Designing a nanobody against a Leptospira oxidoreductase

The target is an FAD-binding domain oxidoreductase from Leptospira, and the sequence shown may be just one domain of it.

Target sequence: MTKFSKRAEIKNICKKNGSVIITFVSKNGPLNFLGGQYIILNSGLKTKDGKEIKRAYSIFSSDAQQEEFQICIQPVKGGIISNHIPNLAIGSELEFSGPWGKFFENPNWPKKGKFF

The binder is a 126-residue nanobody that starts as: EVQLQASGGGLVQAGGSLRLSCAASGRTFSLLDMAWFRQAPGKEREFVTAISSNGGNTSYTDSVKGRFTISRDNAKNTVYLEMNSLKPEDTAVYYCATALDGDLVAVHHPEVYDYWGQGTQVTVSS

Folding the sequences together gives this model.
Amino acid sequence: MTKFSKRAEIKNICKKNGSVIITFVSKNGPLNFLGGQYIILNSGLKTKDGKEIKRAYSIFSSDAQQEEFQICIQPVKGGIISNHIPNLAIGSELEFSGPWGKFFENPNWPKKGKFF
Amino acid sequence: EVQLQASGGGLVQAGGSLRLSCAASGRTFSLLDMAWFRQAPGKEREFVTAISSNGGNTSYTDSVKGRFTISRDNAKNTVYLEMNSLKPEDTAVYYCATALDGDLVAVHHPEVYDYWGQGTQVTVSS
Repeated sequence: MTKFSKRAEIKNICKKNGSVIITFVSKNGPLNFLGGQYIILNSGLKTKDGKEIKRAYSIFSSDAQQEEFQICIQPVKGGIISNHIPNLAIGSELEFSGPWGKFFENPNWPKKGKFF
Repeated sequence: EVQLQASGGGLVQAGGSLRLSCAASGRTFSLLDMAWFRQAPGKEREFVTAISSNGGNTSYTDSVKGRFTISRDNAKNTVYLEMNSLKPEDTAVYYCATALDGDLVAVHHPEVYDYWGQGTQVTVSS
């Protein structure tokens, strides 16, 4: 948890065809990610027992841009987190950690944009 | 809120088999990605395996591939871990875990899971 000190500000939210693309500005300078890496976002929500709810998102944008980055959220019917983050206001700040993962993702886990 | 109950642990000789179960309640089971983690004494909790909500995708850590099989029975709201060819290094407390929304990324990372079972002890003797 020591890497949860980074902050990102929502610059834009684009909703298309059931997907939501959120553009963040890194408040801690360039993120310096590589293609295929992900971030872990603090959603701002907690479980009933007070545990912070966190989610990993693959970095959706090109690694040619390092001061901004995008994630793509697929809202899940009946989902809580995937419907919460897209409804935050432009200018909201969220805590995150990253970048995580390797340039060529571990072969035991899904590649960019896929689960499992 | 989701409650998870893991069971099926025990003492087994090396080369033996066990089947763990994790029963879930409190949320529609077909929306839940399910995972097993394990923690040996003095070690960090480590990823073992995960299965997607629809059962179509699975992932395994390298050390258990070919020996462990994860499966789910959505009619019983239960995920299973079939463990074969057990080794002493498989000795650990095994935890099941899940998250509020399905379609998780980085399923090997414990921080993306919101709810955890109490664990069940697996001990493999030589």

The site on the target includes strands bearing Tyr38, Ile40 and Lys54 to Ser58, a helical segment from Ile80 to Ser82, and neighbouring loops. The nanobody meets it mainly through CDR3, its third binding loop. Numbering is sequential along each chain and follows no antibody scheme.

All structures and binding changes here are computed predictions, not measurements. Each mutant is compared with the parent, meaning the best design so far.

1. Problem: Binder Asp101, in CDR3, lies against target Gly79, Ile80 and Ile81, and hydrogen-bonds to the backbone from Ile80 through Ser82 and to the Ser82 side chain. Does Asp101 to Phe affect binding? Solution: It seems to: predicted binding weakens, and the parent stays. The mutant cannot be placed on the target with confidence. A carboxylate suits the exposed backbone amides at the start of a helix, and a phenyl ring probably forfeits that anchor.

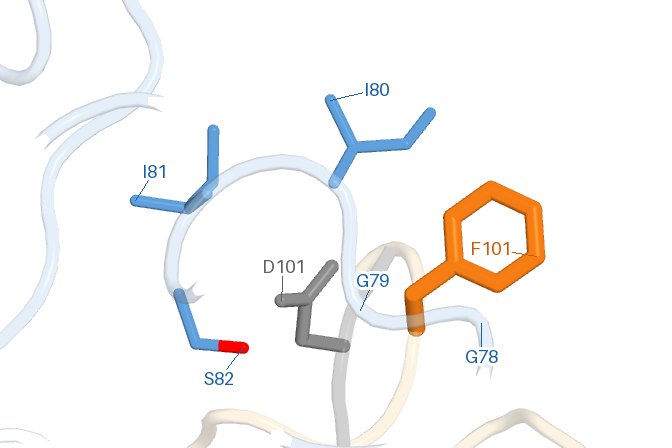
Asp101 to Phe beside target Gly78 through Ser82, with the old side chain gray, the new one orange and target residues blue. These views use one predicted model apiece and draw its polar contacts as dashes; only those that persist from model to model count as bonds in the text.

2. Problem: Binder Leu104, in CDR3, rests against target Arg55. Suppose we are deciding whether to order Leu104 to Tyr: does it bind better or worse than the parent? Solution: Neither; predicted binding is about the same, and Leu104 stays. The tyrosine finds no lasting partner and the binder shifts. Binder Leu100 gains a backbone hydrogen bond to target Arg55 while binder Arg27 loses its bond to target Gly78, among other exchanges that may cancel out.

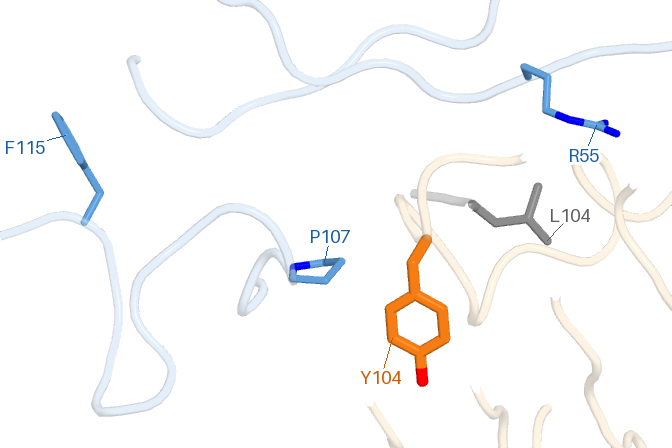
Leu104 to Tyr, with target Arg55, Pro107 and Phe115.

3. Problem: Binder Ala50, in CDR2, contacts target Trp109. If we introduce Ala50 to Leu, should we expect improvement? Solution: No, expect a decline, so Ala50 stays. The modelled complex is too uncertain to show new contacts. Leucine may be too bulky for the space that alanine's methyl group occupies.

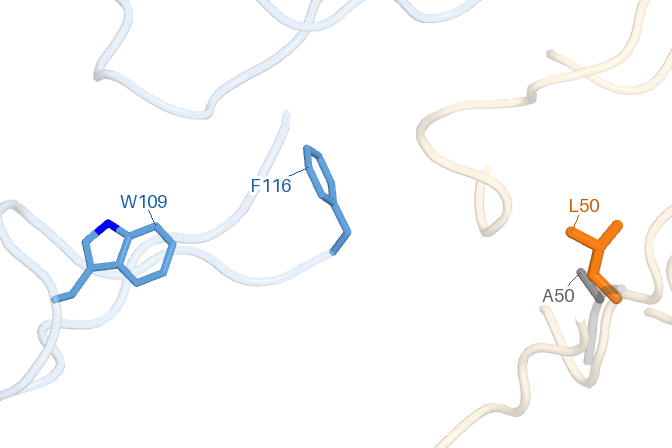
Ala50 to Leu, with target Trp109 and Phe116.

4. Problem: Binder His108, in CDR3, only grazes target Tyr38. Does His108 to Val make a difference? Solution: It seems to: modelled binding weakens, and the replacement is dropped. Valine grazes Tyr38 too, but the binder moves. Its Asp62 and Asp101 gain salt bridges to target Lys102 and Arg55, while its Ala50 and Leu100 leave target Trp109 and Ile80. The local contact does not explain the decline; the branched valine may alter the loop's shape.

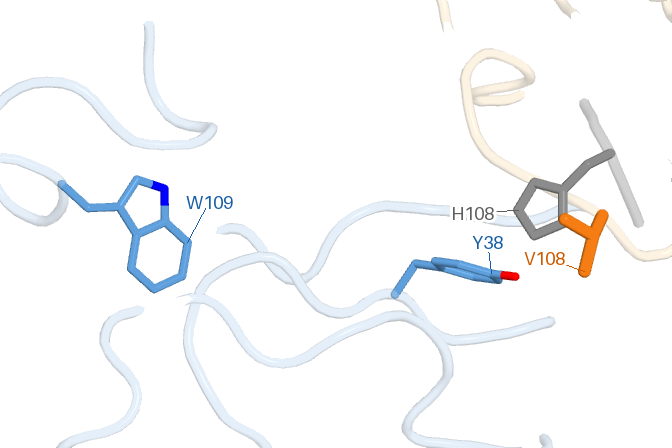
His108 to Val, with target Tyr38 and Trp109.

5. Problem: Binder Glu111, in CDR3, forms a salt bridge with target Lys54. Would Glu111 to Leu bind better or worse than the parent? Solution: Worse; predicted binding drops, and Glu111 stays. Leucine settles against target Ile40, but it cannot pair with lysine's positive charge. The new hydrophobic contact apparently does not repay that loss.

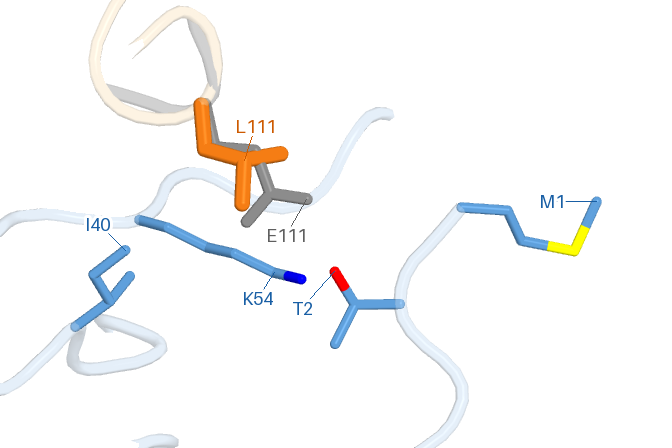
Glu111 to Leu, with target Met1, Thr2, Ile40 and Lys54.

6. Problem: Binder Tyr113, in CDR3, makes a backbone hydrogen bond to target Lys51. Should we expect Tyr113 to His to improve the binder? Solution: No, expect a decline; the parent stands. The backbone bond survives, but the binder repositions. It gains contacts with target Tyr38 and Ile40 and loses those between its Arg27, Asp101 and Leu104 and target Gly78, Ile80 and Arg55, respectively. The smaller, more polar ring may support the loop less well.

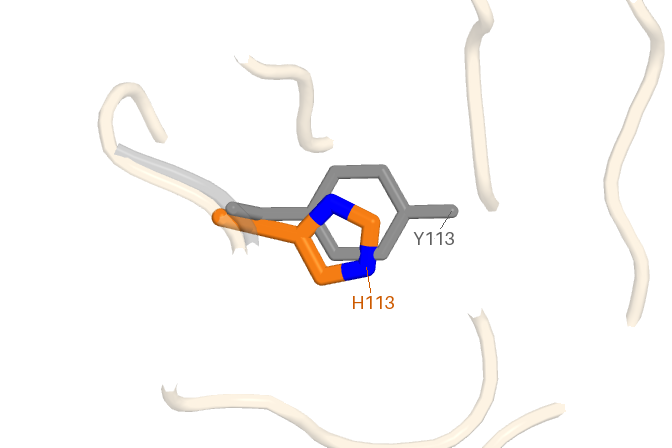
Tyr113 to His, with no target residue near enough to draw.

7. Problem: Binder Asp101 still hydrogen-bonds to the target helix from Ile80 through Ser82. Does Asp101 to Tyr, which offers a hydroxyl on its ring, affect binding? Solution: It seems to: predicted binding weakens greatly, and Asp101 stays. No reliable bound arrangement emerges. As with phenylalanine, the likely trouble is a large neutral ring where a compact, charged acceptor fits, and the hydroxyl offers no rescue.

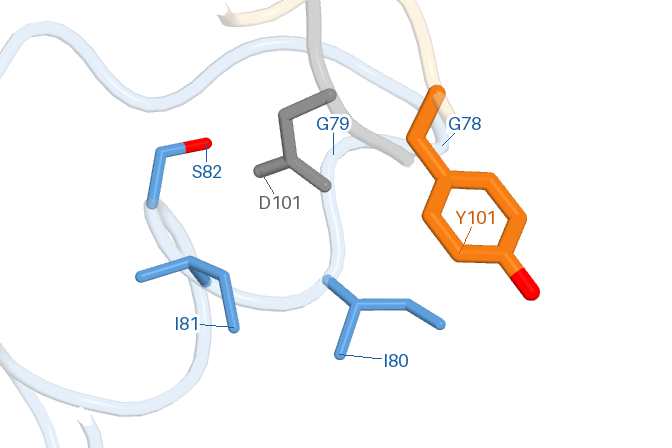
Asp101 to Tyr, with target Gly78 through Ser82.

8. Problem: Binder Tyr113 holds target Lys51 through a backbone hydrogen bond. If we order Tyr113 to Trp, do we get a better or worse binder than the parent? Solution: Better; predicted binding improves, and this mutant becomes the parent. The Lys51 bond remains. Binder Leu100 gains a backbone hydrogen bond to target Arg55, and binder His109 now hydrogen-bonds to target Tyr38 and touches target Trp100. Binder Arg27 and Val112 lose their links to target Gly78 and Ala56. Tryptophan adds no contact of its own, so the benefit looks indirect: a larger ring may brace CDR3, consistent with histidine's decline.

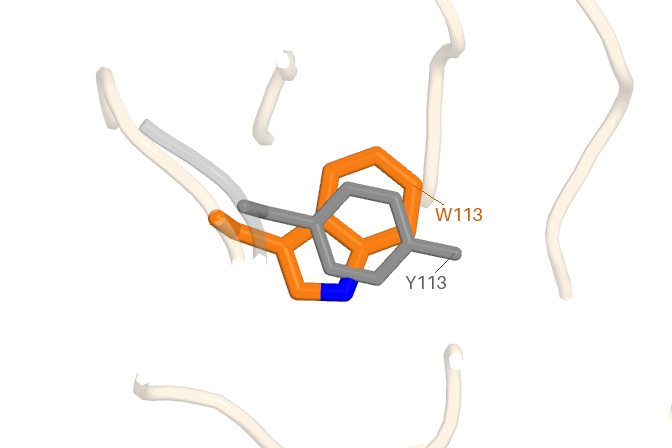
Tyr113 to Trp, with no target residue near enough to draw.

9. Problem: In the new parent, binder Asp101 keeps its hydrogen bonds to target Ile80, Ile81 and Ser82. Should we expect improvement from Asp101 to Ser, a small polar replacement? Solution: No, expect a decline, so Asp101 stays. Serine makes no persistent contact, and the binder shifts, bringing its Asp103 against target Arg55 and breaking its Leu100 bond to that arginine. Since small and large replacements both fare worse, aspartate's charge and reach probably matter.

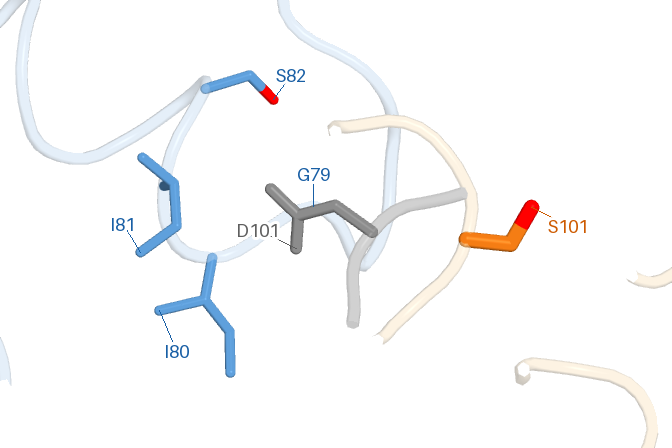
Asp101 to Ser, with target Gly79 through Ser82.

10. Problem: Binder Ala106, in CDR3, sits against target Tyr38. Does Ala106 to Gly affect binding? Solution: It seems to: computed binding improves, and Gly106 joins Trp113 in the parent. Glycine only brushes target Tyr38 and Ala56, so the contacts do not explain the gain. Its greater backbone freedom may let the loop settle more comfortably on the strands.

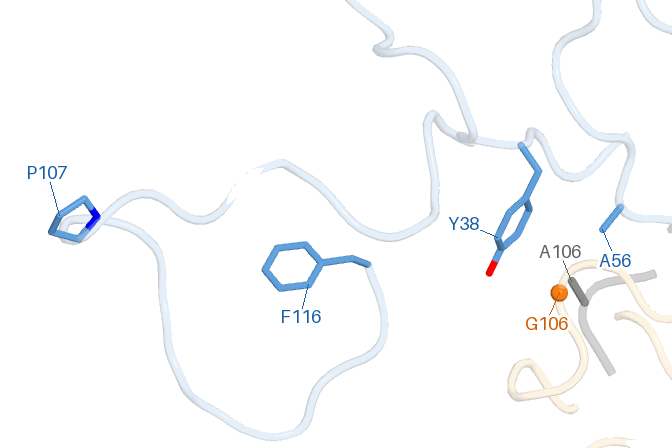
Ala106 to Gly, with target Tyr38, Ala56, Pro107 and Phe116.

11. Problem: Binder His109, in CDR3, hydrogen-bonds to target Tyr38 and nestles among target Tyr38, Ile40 and Trp100. Would His109 to Asp bind better or worse than the parent? Solution: Worse; predicted binding drops, and His109 stays. Aspartate keeps only the Ile40 contact, while binder Glu111 leaves Ile40 for a salt bridge with target Lys54. This aromatic and hydrophobic patch probably suits a hydrogen-bonding ring better than a small charged group.

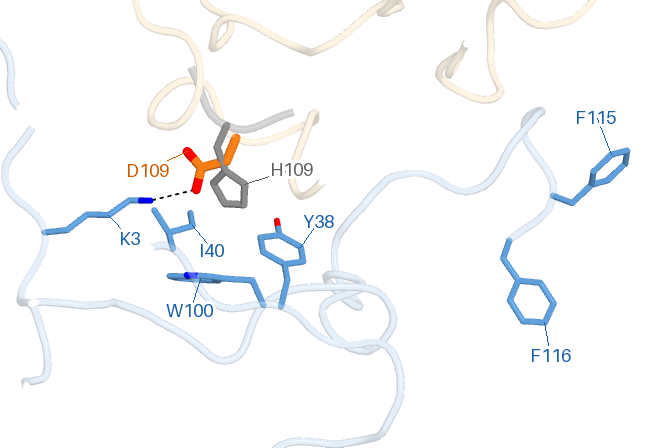
His109 to Asp, with target residues including Tyr38, Ile40 and Trp100.

12. Problem: Binder Val112, in CDR3, presses against target Ile40 and makes a backbone hydrogen bond to target Arg55. If we introduce Val112 to Ala, should we expect improvement? Solution: No, expect a large decline; Val112 stays. Alanine makes only faint contact with target Lys54 and Arg55, and both earlier interactions disappear. Valine's branched side chain favors an extended backbone, so it may both fill the space beside Ile40 and align the hydrogen bond.

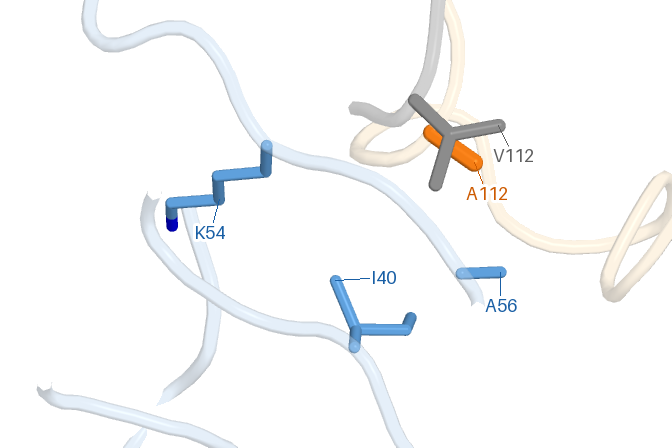
Val112 to Ala, with target Ile40, Lys54 and Ala56.

13. Problem: Binder Asp103, in CDR3, makes only glancing contact with target Ala56. Does Asp103 to Asn change binding? Solution: It seems to: predicted binding improves, and Asn103 is carried forward. Asparagine hydrogen-bonds to the backbone of Ala56. It is nearly the same size as aspartate, but its amide can donate a hydrogen bond to a backbone carbonyl, which likely accounts for the gain.

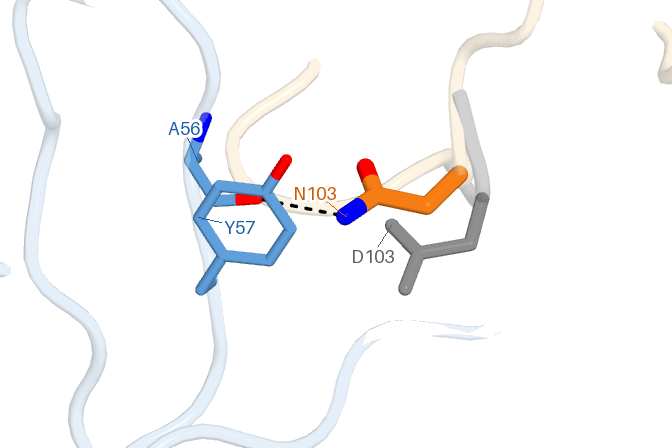
Asp103 to Asn, with target Ala56 and Tyr57.

14. Problem: Binder Ser53, in CDR2, has no consistent contact with the target. Before ordering Ser53 to Gly, should we count on better or worse binding? Solution: Neither; predicted binding is about the same, and Ser53 stays. Glycine does not engage the target either, so losing the hydroxyl presumably costs the interface little.

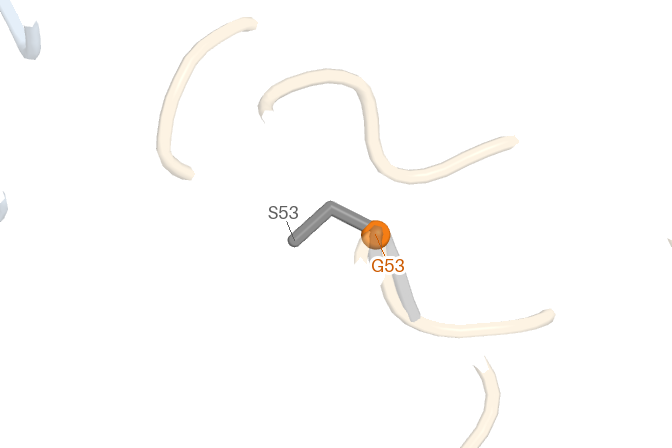
Ser53 to Gly, with no target residue near enough to draw.

15. Problem: Binder Asp114, in CDR3, forms a salt bridge with target Arg55. Should we expect Asp114 to Ser to improve the binder? Solution: No, expect a decline; the parent is kept. Serine merely skims target Thr47 and Ile53, and the salt bridge is gone. Binder Arg27 and Asp101 gain contacts along the target helix, but these apparently cannot make up for the lost charge pair.

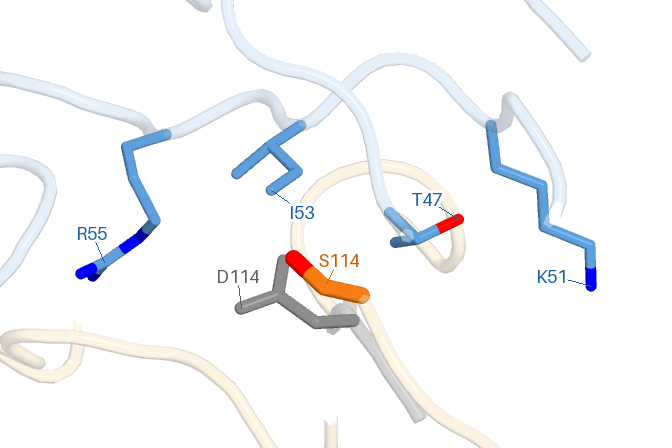
Asp114 to Ser, with target Thr47, Lys51, Ile53 and Arg55.

16. Problem: Binder Asn54, in CDR2, has no stable partner on the target. Does Asn54 to Ser affect binding? Solution: It doesn't appear to in the prediction, and Asn54 stays. Serine also finds no partner, as is plausible for an exchange of small polar residues away from the interface.

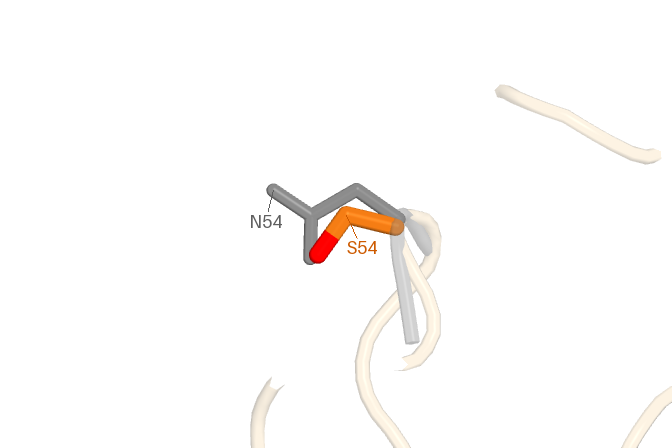
Asn54 to Ser, with no target residue near enough to draw.

The best design overall carries Asp103 to Asn, Ala106 to Gly and Tyr113 to Trp. It is predicted to bind far better than the starting nanobody, and its interface is modelled with confidence.

Final sequence: EVQLQASGGGLVQAGGSLRLSCAASGRTFSLLDMAWFRQAPGKEREFVTAISSNGGNTSYTDSVKGRFTISRDNAKNTVYLEMNSLKPEDTAVYYCATALDGNLVGVHHPEVWDYWGQGTQVTVSS

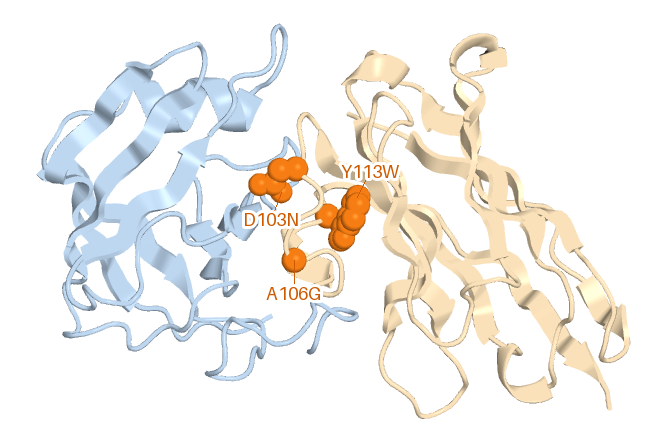
The final complex, with the target pale blue, the binder pale orange and the side chains that differ from the start as orange spheres.

For this target, the predictions favor an interface carried by CDR3. Binder position 101 wants aspartate to hydrogen-bond to the target helix at Ile80 to Ser82, and position 114 wants an acid to pair with target Arg55. Binder Val112 supplies hydrophobic bulk against target Ile40 and a backbone bond to Arg55, while binder His109 fits a polar ring among target Tyr38, Ile40 and Trp100. Glutamate is preferred to leucine at binder position 111, beside target Lys54, although their salt bridge is not present in every model.

Elsewhere in the loop, the predictions favor an amide at 103 to reach the backbone of target Ala56, glycine at 106 and a large aromatic ring at 113, the last two probably acting through loop shape. They argue against aromatic rings or serine at 101, shrinking Val112, removing the acid at 111 or 114, and placing leucine at 50, valine at 108, aspartate at 109 or histidine at 113. The replacements tried at binder positions 53, 54 and 104 make little predicted difference.